Target, a LytR/AlgR family response regulator transcription factor from Spirosoma (possibly just one domain): MNAPLPPLSKLIKIPGIASPVQSETISHFEGFGNYSRLFFLGKSAPVVVSQTLKLFELQLPNFLRVSKSHLVNPQHIISLDNLKGRSNQLTLSNEVFVPVSRRRIDGIRTQLSVQGVH

Starting design, a 71-residue minibinder: ESEREKAIREMSKELRAFQEDRKENGEKPLTAKEEFKDGLILFQGYREQNGLKPLTEKELKSLYREVKARQ

The predicted pose of the binder on its target:
């Protein structure tokens, strides 16, 4: 009798990184138009990658595009703060603060409520 | 082959690889202006990822000029 298979981990191939990367090790991406910075959990230094956020968004459909410049792994979101007169921001498990655009905030808030993030 | 010649060859190779990756993924190729700005940032990132000594901005630009001159 075979044990049930664990949920599949998604491996993605990232240009400039020799081994495929497990998606759950990724905290977030920062976009700079023609390139991105990839941030891993437990590492302070990002990796510069040649792909845009749009491409990573297609490869990682469960990640949240929270602004023009940020694509975030929802598994690592700790909280969403909504300060009057300021940008809404997410706090990630690595203590990074990520802005959420006004256009996207309602959709993001709804998504996080479904996932039980407070 | 001198260290400078090696760096020129590697930069030429990696800038071509960046453009090929963009093409394979349906992204617009970098223009020459974008290559000069963003391509050099990408090349420095490549060097750091592979444990290579980072180059100064002046060195990167000098190598880039030679890479383009040989095309």
């Amino acid at each position: 009798m075979n044990a049930p298979l664990p949920p599949l981990s998604k491996l993605i191939k990232i240009p400039g990184i020799a081994s495929p990367v497990q998606s759950e090790t990724i905290s977030h991406f920062e976009g700079f138009g023609n390139y991105s910075r990839l941030f891993f959990l437990g590492k302070s230094a990002p990796v510069v990658v040649s792909q845009t956020l749009k491409l990573f968004e297609l490869q990682l459909p469960n990640f949240l595009r929270v602004s023009k410049s940020h694509l975030v792994n929802p598994q690592h979101i700790i909280s969403l703060d909504n300060l009057k007169g300021r940008s809404n921001q997410l706090t990630l498990s690595n203590e990074v603060f990520v802005p959420v655009s006004r256009r996207r905030i309602d959709g993001i808030r709804t998504q996080l409520s479904v996932q039980g993030v407070h | 082959e001198s260290e400078r010649e090696k760096a020129i060859r590697e930069m030429s190779k990696e800038l071509r690889a960046f453009q090929e990756d963009r093409k394979e993924n349906g992204e617009k190729p970098l223009t020459a202006k974008e290559e000069f700005k963003d391509g050099l940032i990408l090349f420095q990132g490549y060097r750091e990822q592979n444990g290579l000594k980072p180059l100064t901005e002046k060195e990167l630009k000098s190598l880039y000029r030679e890479v383009k001159a040989r095309q």

The site on the target was mostly loop: Pro15 and Gly16, Asn34 and Tyr35, and Ser50 through Thr52, plus strand residues Val47 and Val48 and the helical Leu55. The binder met it with two helices and their connecting loop. All the structures and binding effects here were computed, and none was measured. Each round made substitutions in the best design so far, which I call the template.

Round 1 was E27N/G45M, and its predicted effect on binding was unfavorable. Glu27, in the binder's loop, had rested against target Thr52 and hydrogen-bonded to it, backbone included, while Gly45 in helix 2 only grazed target Val48. The variant could not be placed with confidence. Asparagine may have been too short or methionine too bulky, but the pair did not separate those possibilities.

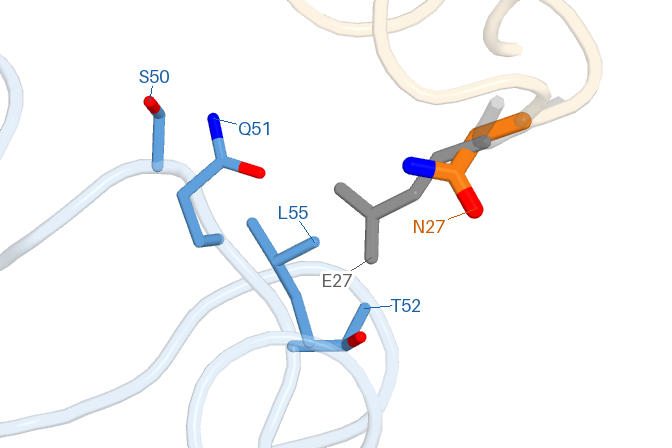
E27N overlaid on the template's pose near target Thr52 and Leu55, with the old side chain gray, the new one orange and target residues blue. Only one of the repeated predictions is pictured each time, with dashes for its possible hydrogen bonds; the description keeps to bonds found in a majority of the models.

For the Q49L variant in round 2, predicted binding deteriorated. The binder's Gln49, in helix 2, had lain against target Val47, and leucine gave no reliable pose. Leucine beside valine sounds reasonable, so my inference is that this position was exposed enough to prefer a polar side chain.

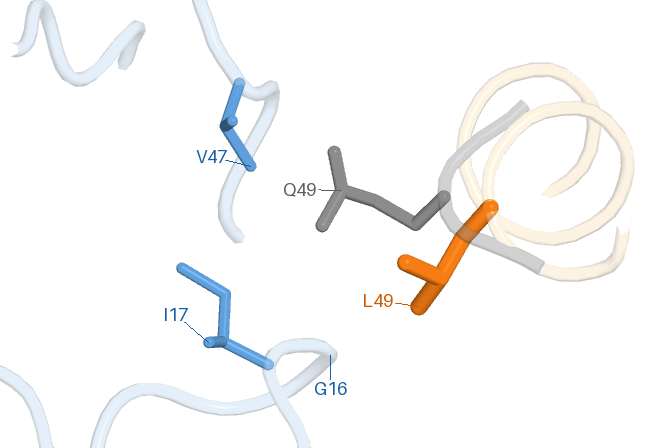
Q49L overlaid on the template's pose near target Gly16, Ile17 and Val47.

Round 3, E27Y/Q49L on the target: probable impairment, as modelled. The binder residues touching target Thr52 and Val47 were both replaced, and the complex became uncertain. Since Q49L had already hurt alone, this said little about the tyrosine.

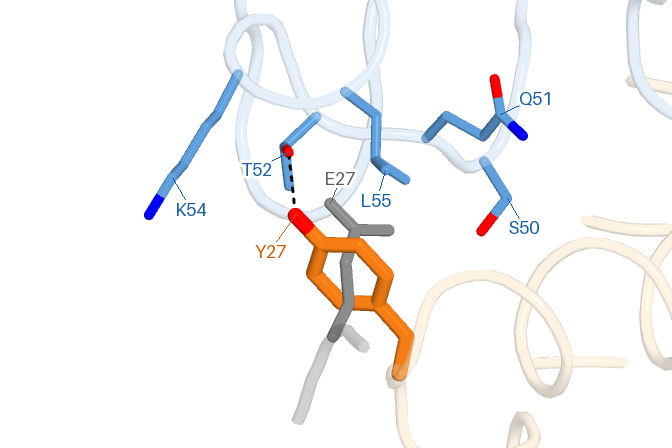
E27Y beside target Thr52, Lys54 and Leu55.

Relative to the template, D21T in round 4 seemed to leave predicted complex formation unaffected. Asp21 in binder helix 1 had leaned on target Pro15, and threonine did likewise. That contact apparently needed no negative charge. With nothing gained, the starting design remained the template.

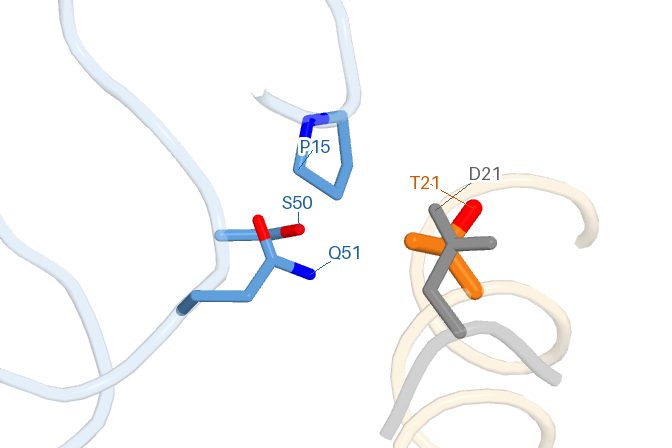
D21T with target Pro15, Ser50 and Gln51.

The way I read the prediction, L30S in round 5 was a large loss for binding. Leu30 in the binder's loop had packed against target Asn34, and the serine variant had no dependable pose. Leucine may have sheltered the hydrogen bonds around that asparagine or braced the loop, jobs a small polar residue would do poorly.

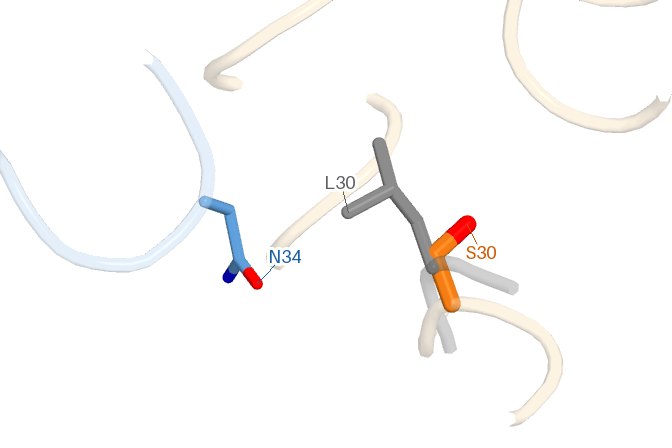
L30S overlaid on the template's pose beside target Asn34.

The prediction for E27Y/I41P in round 6 came out unfavorable. Binder Glu27 had held target Thr52, and Ile41 in helix 2 had sat against target Tyr35, but the new contacts could not be trusted. Proline lacks the backbone NH that a helix needs, which made it a suspect, though the tyrosine could also have been responsible.

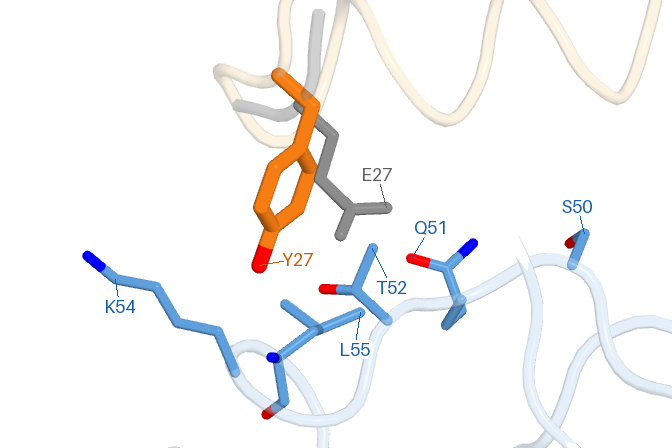
E27Y overlaid on the template's pose near target Gln51, Thr52 and Leu55.

For the E14R/L42V variant in round 7, predicted binding improved greatly, and it became the template. Leu42 in binder helix 2 had touched target Tyr35, Val49 and Ser50. The smaller valine kept Tyr35 and Ser50, and the binder's Phe18 now reached that serine too. Position 14 in helix 1 made no steady contact as either residue. Trimming the leucine perhaps let helix 1 settle closer, but the charge reversal could also have contributed.

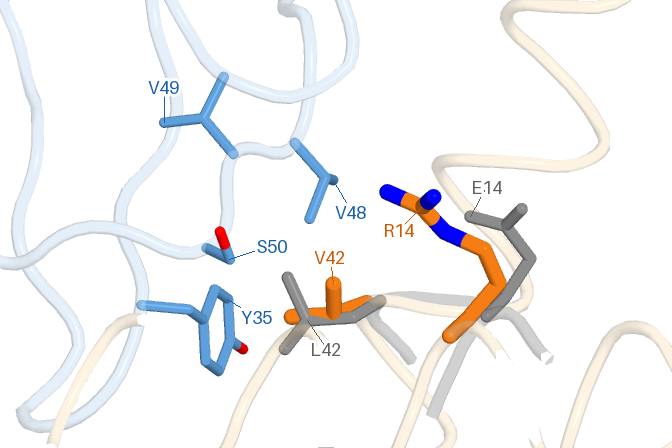
L42V and E14R with target Tyr35, Val48, Val49 and Ser50.

Round 8, R22Y/E27A on the target: severe predicted impairment. Arg22 in binder helix 1 had hydrogen-bonded to target Asn34, while Glu27 bonded to target Thr52 and lay against Leu55. No credible pose remained, plausibly because polar anchors on separate target loops went at once.

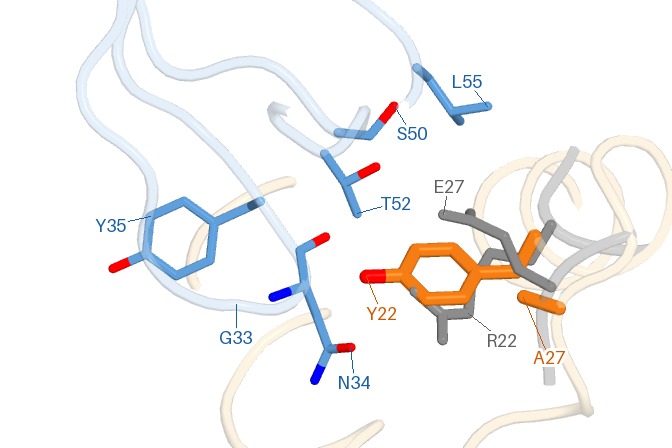
R22Y and E27A overlaid on the template's pose near target Asn34, Thr52 and Leu55.

Relative to the template, E27Q in round 9 seemed to strongly disfavor the modelled complex. Glutamine is about the size of glutamate and can still hydrogen-bond, yet the contacts with target Thr52 and Leu55 gave way to an uncertain placement. I infer that the carboxylate itself mattered, through its charge or its strength as an acceptor.

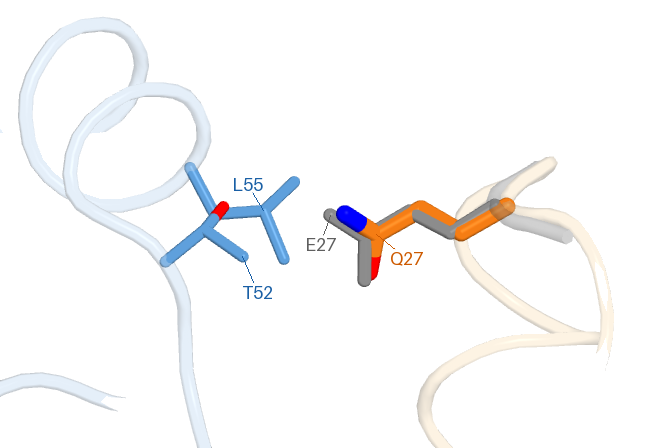
E27Q overlaid on the template's pose beside target Thr52 and Leu55.

As I see it, N25F in round 10 was a loss for predicted binding. Asn25 in binder helix 1 had rested on target Leu55. The phenylalanine instead met target Arg65, Ser67, Lys68 and Arg104, with the binder in a different pose. A bigger hydrophobic group can change the modelled arrangement instead of tightening an existing contact.

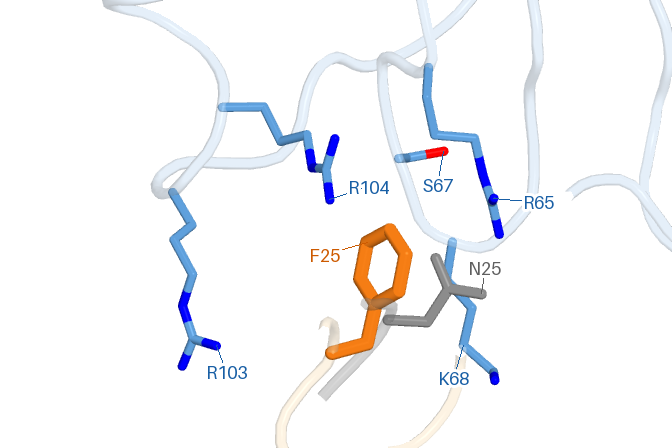
N25F near target Arg65, Ser67, Lys68 and Arg104, with the earlier binder overlaid on the variant's pose.

Round 11 was F18W, and its computed effect on binding was favorable. Phe18 in binder helix 1 had touched only target Ser50. Tryptophan spread across Asn34, Tyr35 and Ser50 and hydrogen-bonded to the serine's backbone, although binder Asp38 stopped packing against target Asn34. An indole offers a broader face and an NH donor, which likely suited these polar loops. Trp18 joined the template.

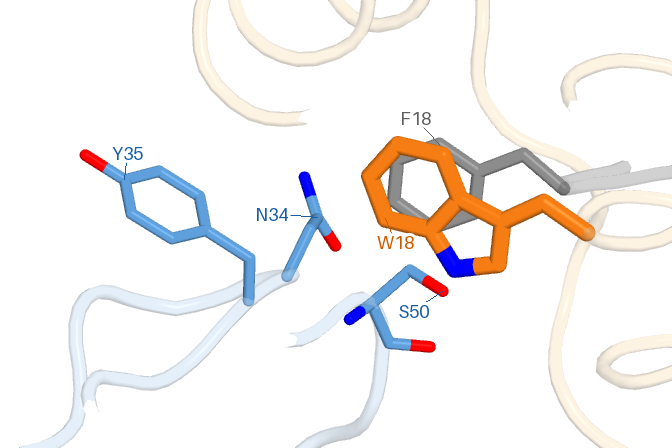
F18W with target Asn34, Tyr35 and Ser50.

For the W18T/R22T variant in round 12, expected binding deteriorated sharply. The binder gave up both the ring covering target Asn34, Tyr35 and Ser50 and the arginine bonded to Asn34, and it found no convincing pose. Threonines were probably too short to bridge those gaps.

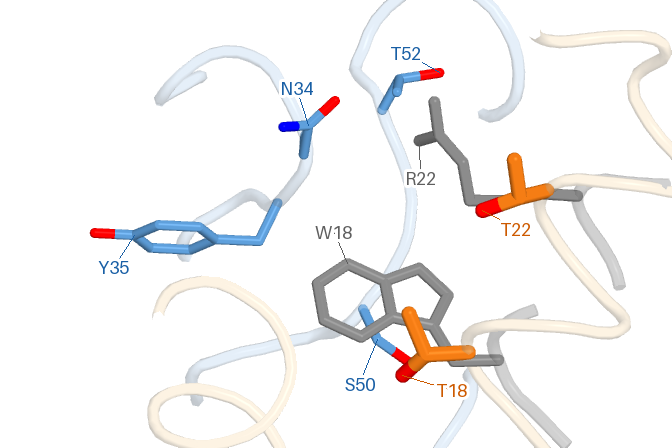
W18T and R22T overlaid on the template's pose near target Asn34, Tyr35 and Ser50.

Round 13, L30D/D38Q on the target: a large computed impairment. Binder Leu30 had flanked target Asn34, while Asp38 in helix 2 hydrogen-bonded to it and touched target Tyr35. The variant's placement was unreliable. Losing the leucine could have been enough, given L30S, so the cost of glutamine stayed unknown.

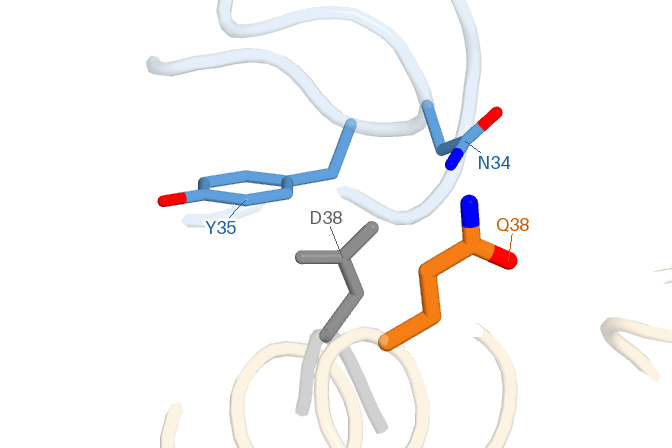
D38Q overlaid on the template's pose beside target Asn34 and Tyr35.

Relative to the template, E34D/Y46D in round 14 seemed to favor predicted complex formation, and both helix 2 substitutions were carried forward. Binder Asp34 kept the glutamate's hydrogen bond to target Asn34, and Asp46 brushed target Gly16, where tyrosine had made no lasting contact. Over in helix 1, Arg14 gained a hydrogen bond to target Ser50, and Asp21 gained one to target Gln51. That suggested a small reseating of the binder, which I could not assign to either substitution alone.

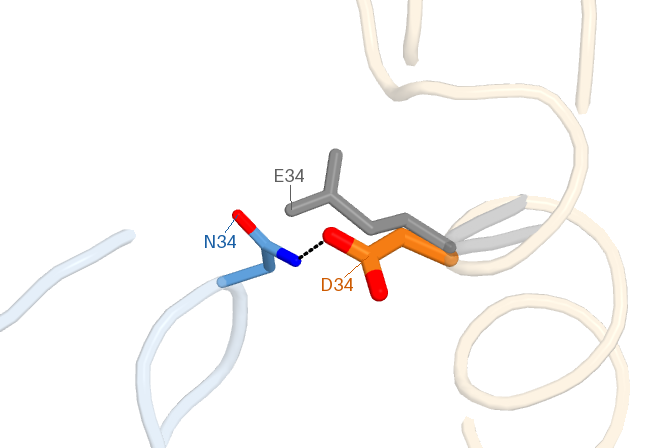
The binder's E34D beside target Asn34.

To my eye, W18F/N25E in round 15 was a major loss for modelled binding. Binder Phe18 kept target Asn34 and Ser50 but lost Tyr35 and the backbone hydrogen bond. Binder Glu25 touched target Gln51 and Leu55 and bonded to Thr52, backbone included, while Glu27 lost its hold on Thr52 and Leu55. Binder Asp21 also gained a bond to target Ser50. The new glutamate seemingly just displaced its neighbor, and the added bonds did not make up for what went.

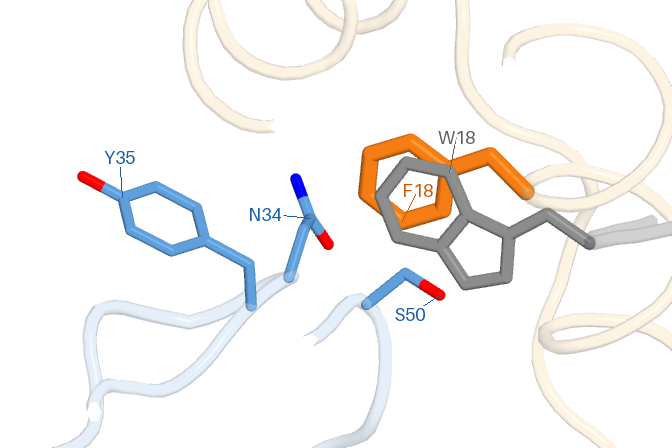
W18F with target Asn34, Tyr35 and Ser50.

The prediction for K6I/Q49N in round 16 put its effect on binding at about nil, so the template stayed. Position 6 in binder helix 1 had no steady contact before or after. Where Gln49 had packed against target Val47, asparagine only skimmed Gly16, Val47 and Val48. Taken with Q49L, this hinted that polarity mattered more there than close packing.

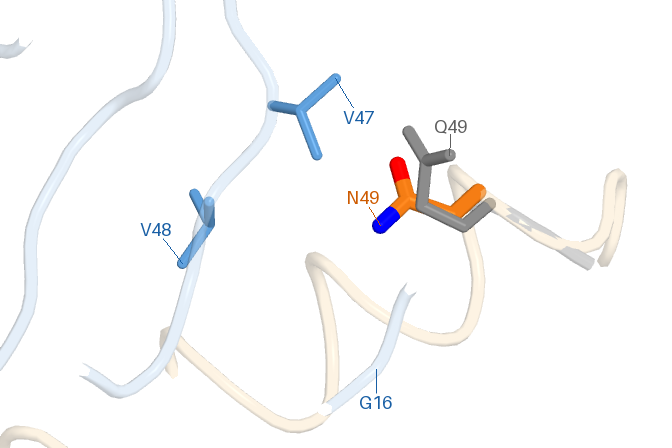
Q49N with target Gly16, Val47 and Val48.

For the W18N/R22H variant in round 17, predicted binding fell steeply. The binder's tryptophan and arginine had both engaged target Asn34, and no trustworthy complex emerged without them. Both replacements can hydrogen-bond, so polarity alone was apparently no substitute for surface area and reach.

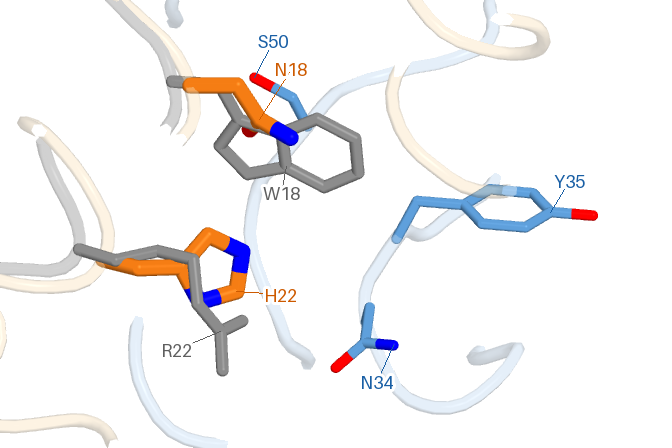
W18N and R22H overlaid on the template's pose near target Asn34, Tyr35 and Ser50.

Round 18, E35L/I41P on the target: probable impairment in the model. Binder position 35, in helix 2, made no steady contact either way. Ile41 had touched target Tyr35 and Val48, whereas proline kept only Tyr35. The hydrogen bonds from binder Asp21 to target Gln51 and binder Asp34 to target Asn34 also vanished. A distorted helix would fit, although the proline was never tested alone.

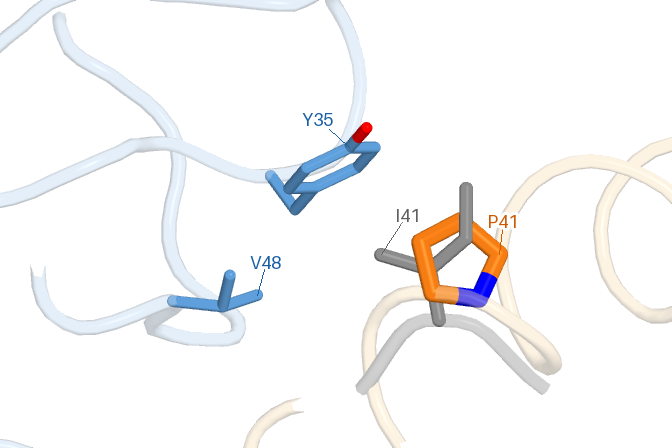
I41P with target Tyr35 and Val48.

The way I see it, R22D/D38S in round 19 was a heavy loss for predicted binding. Both original binder residues had hydrogen-bonded to target Asn34, and the variant had no settled pose. Shortening both side chains, with one charge reversed and the other removed, probably broke up that network.

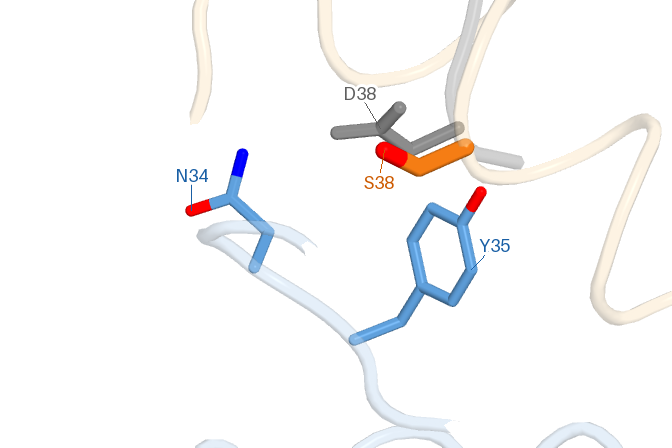
D38S overlaid on the template's pose beside target Asn34 and Tyr35.

The best design overall came from round 14 and carried E14R/F18W/E34D/L42V/Y46D. It was predicted to bind far better than the start, with a confidently modelled interface.

Final sequence: ESEREKAIREMSKRLRAWQEDRKENGEKPLTAKDEFKDGLIVFQGDREQNGLKPLTEKELKSLYREVKARQ

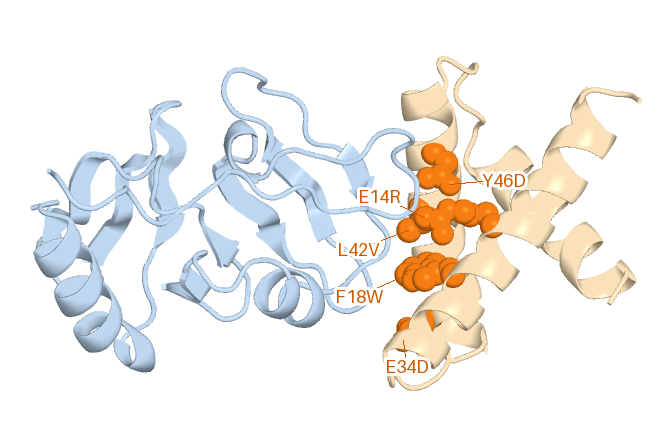
The whole final complex, with the target pale blue, the binder pale orange and side chains that differ from the start as orange spheres.

The predictions favored a binder that surrounded target Asn34 and Tyr35. Binder Arg22, Asp34 and Asp38 supplied hydrogen bonds to the asparagine, with hydrophobic Leu30 alongside, while Ile41 and Val42 gave the tyrosine compact aliphatic partners. Tryptophan did best at binder position 18, linking that loop to the backbone of target Ser50. The other anchor was binder Glu27 at target Thr52 and Leu55, where even glutamine was a poor replacement. Around these, the favored binder residues were polar: Arg14 at target Ser50, Asp21 at Gln51, Asn25 at Leu55, and an amide at position 49 by Val47.

The predictions argued against losing the binder's carboxylate at 27, putting small polar residues at 30, or placing phenylalanine at 25 or leucine at 49. Variants with small residues at 18, replacements for Arg22 or Asp38, or proline at 41 also fared poorly, though that evidence came only from paired substitutions.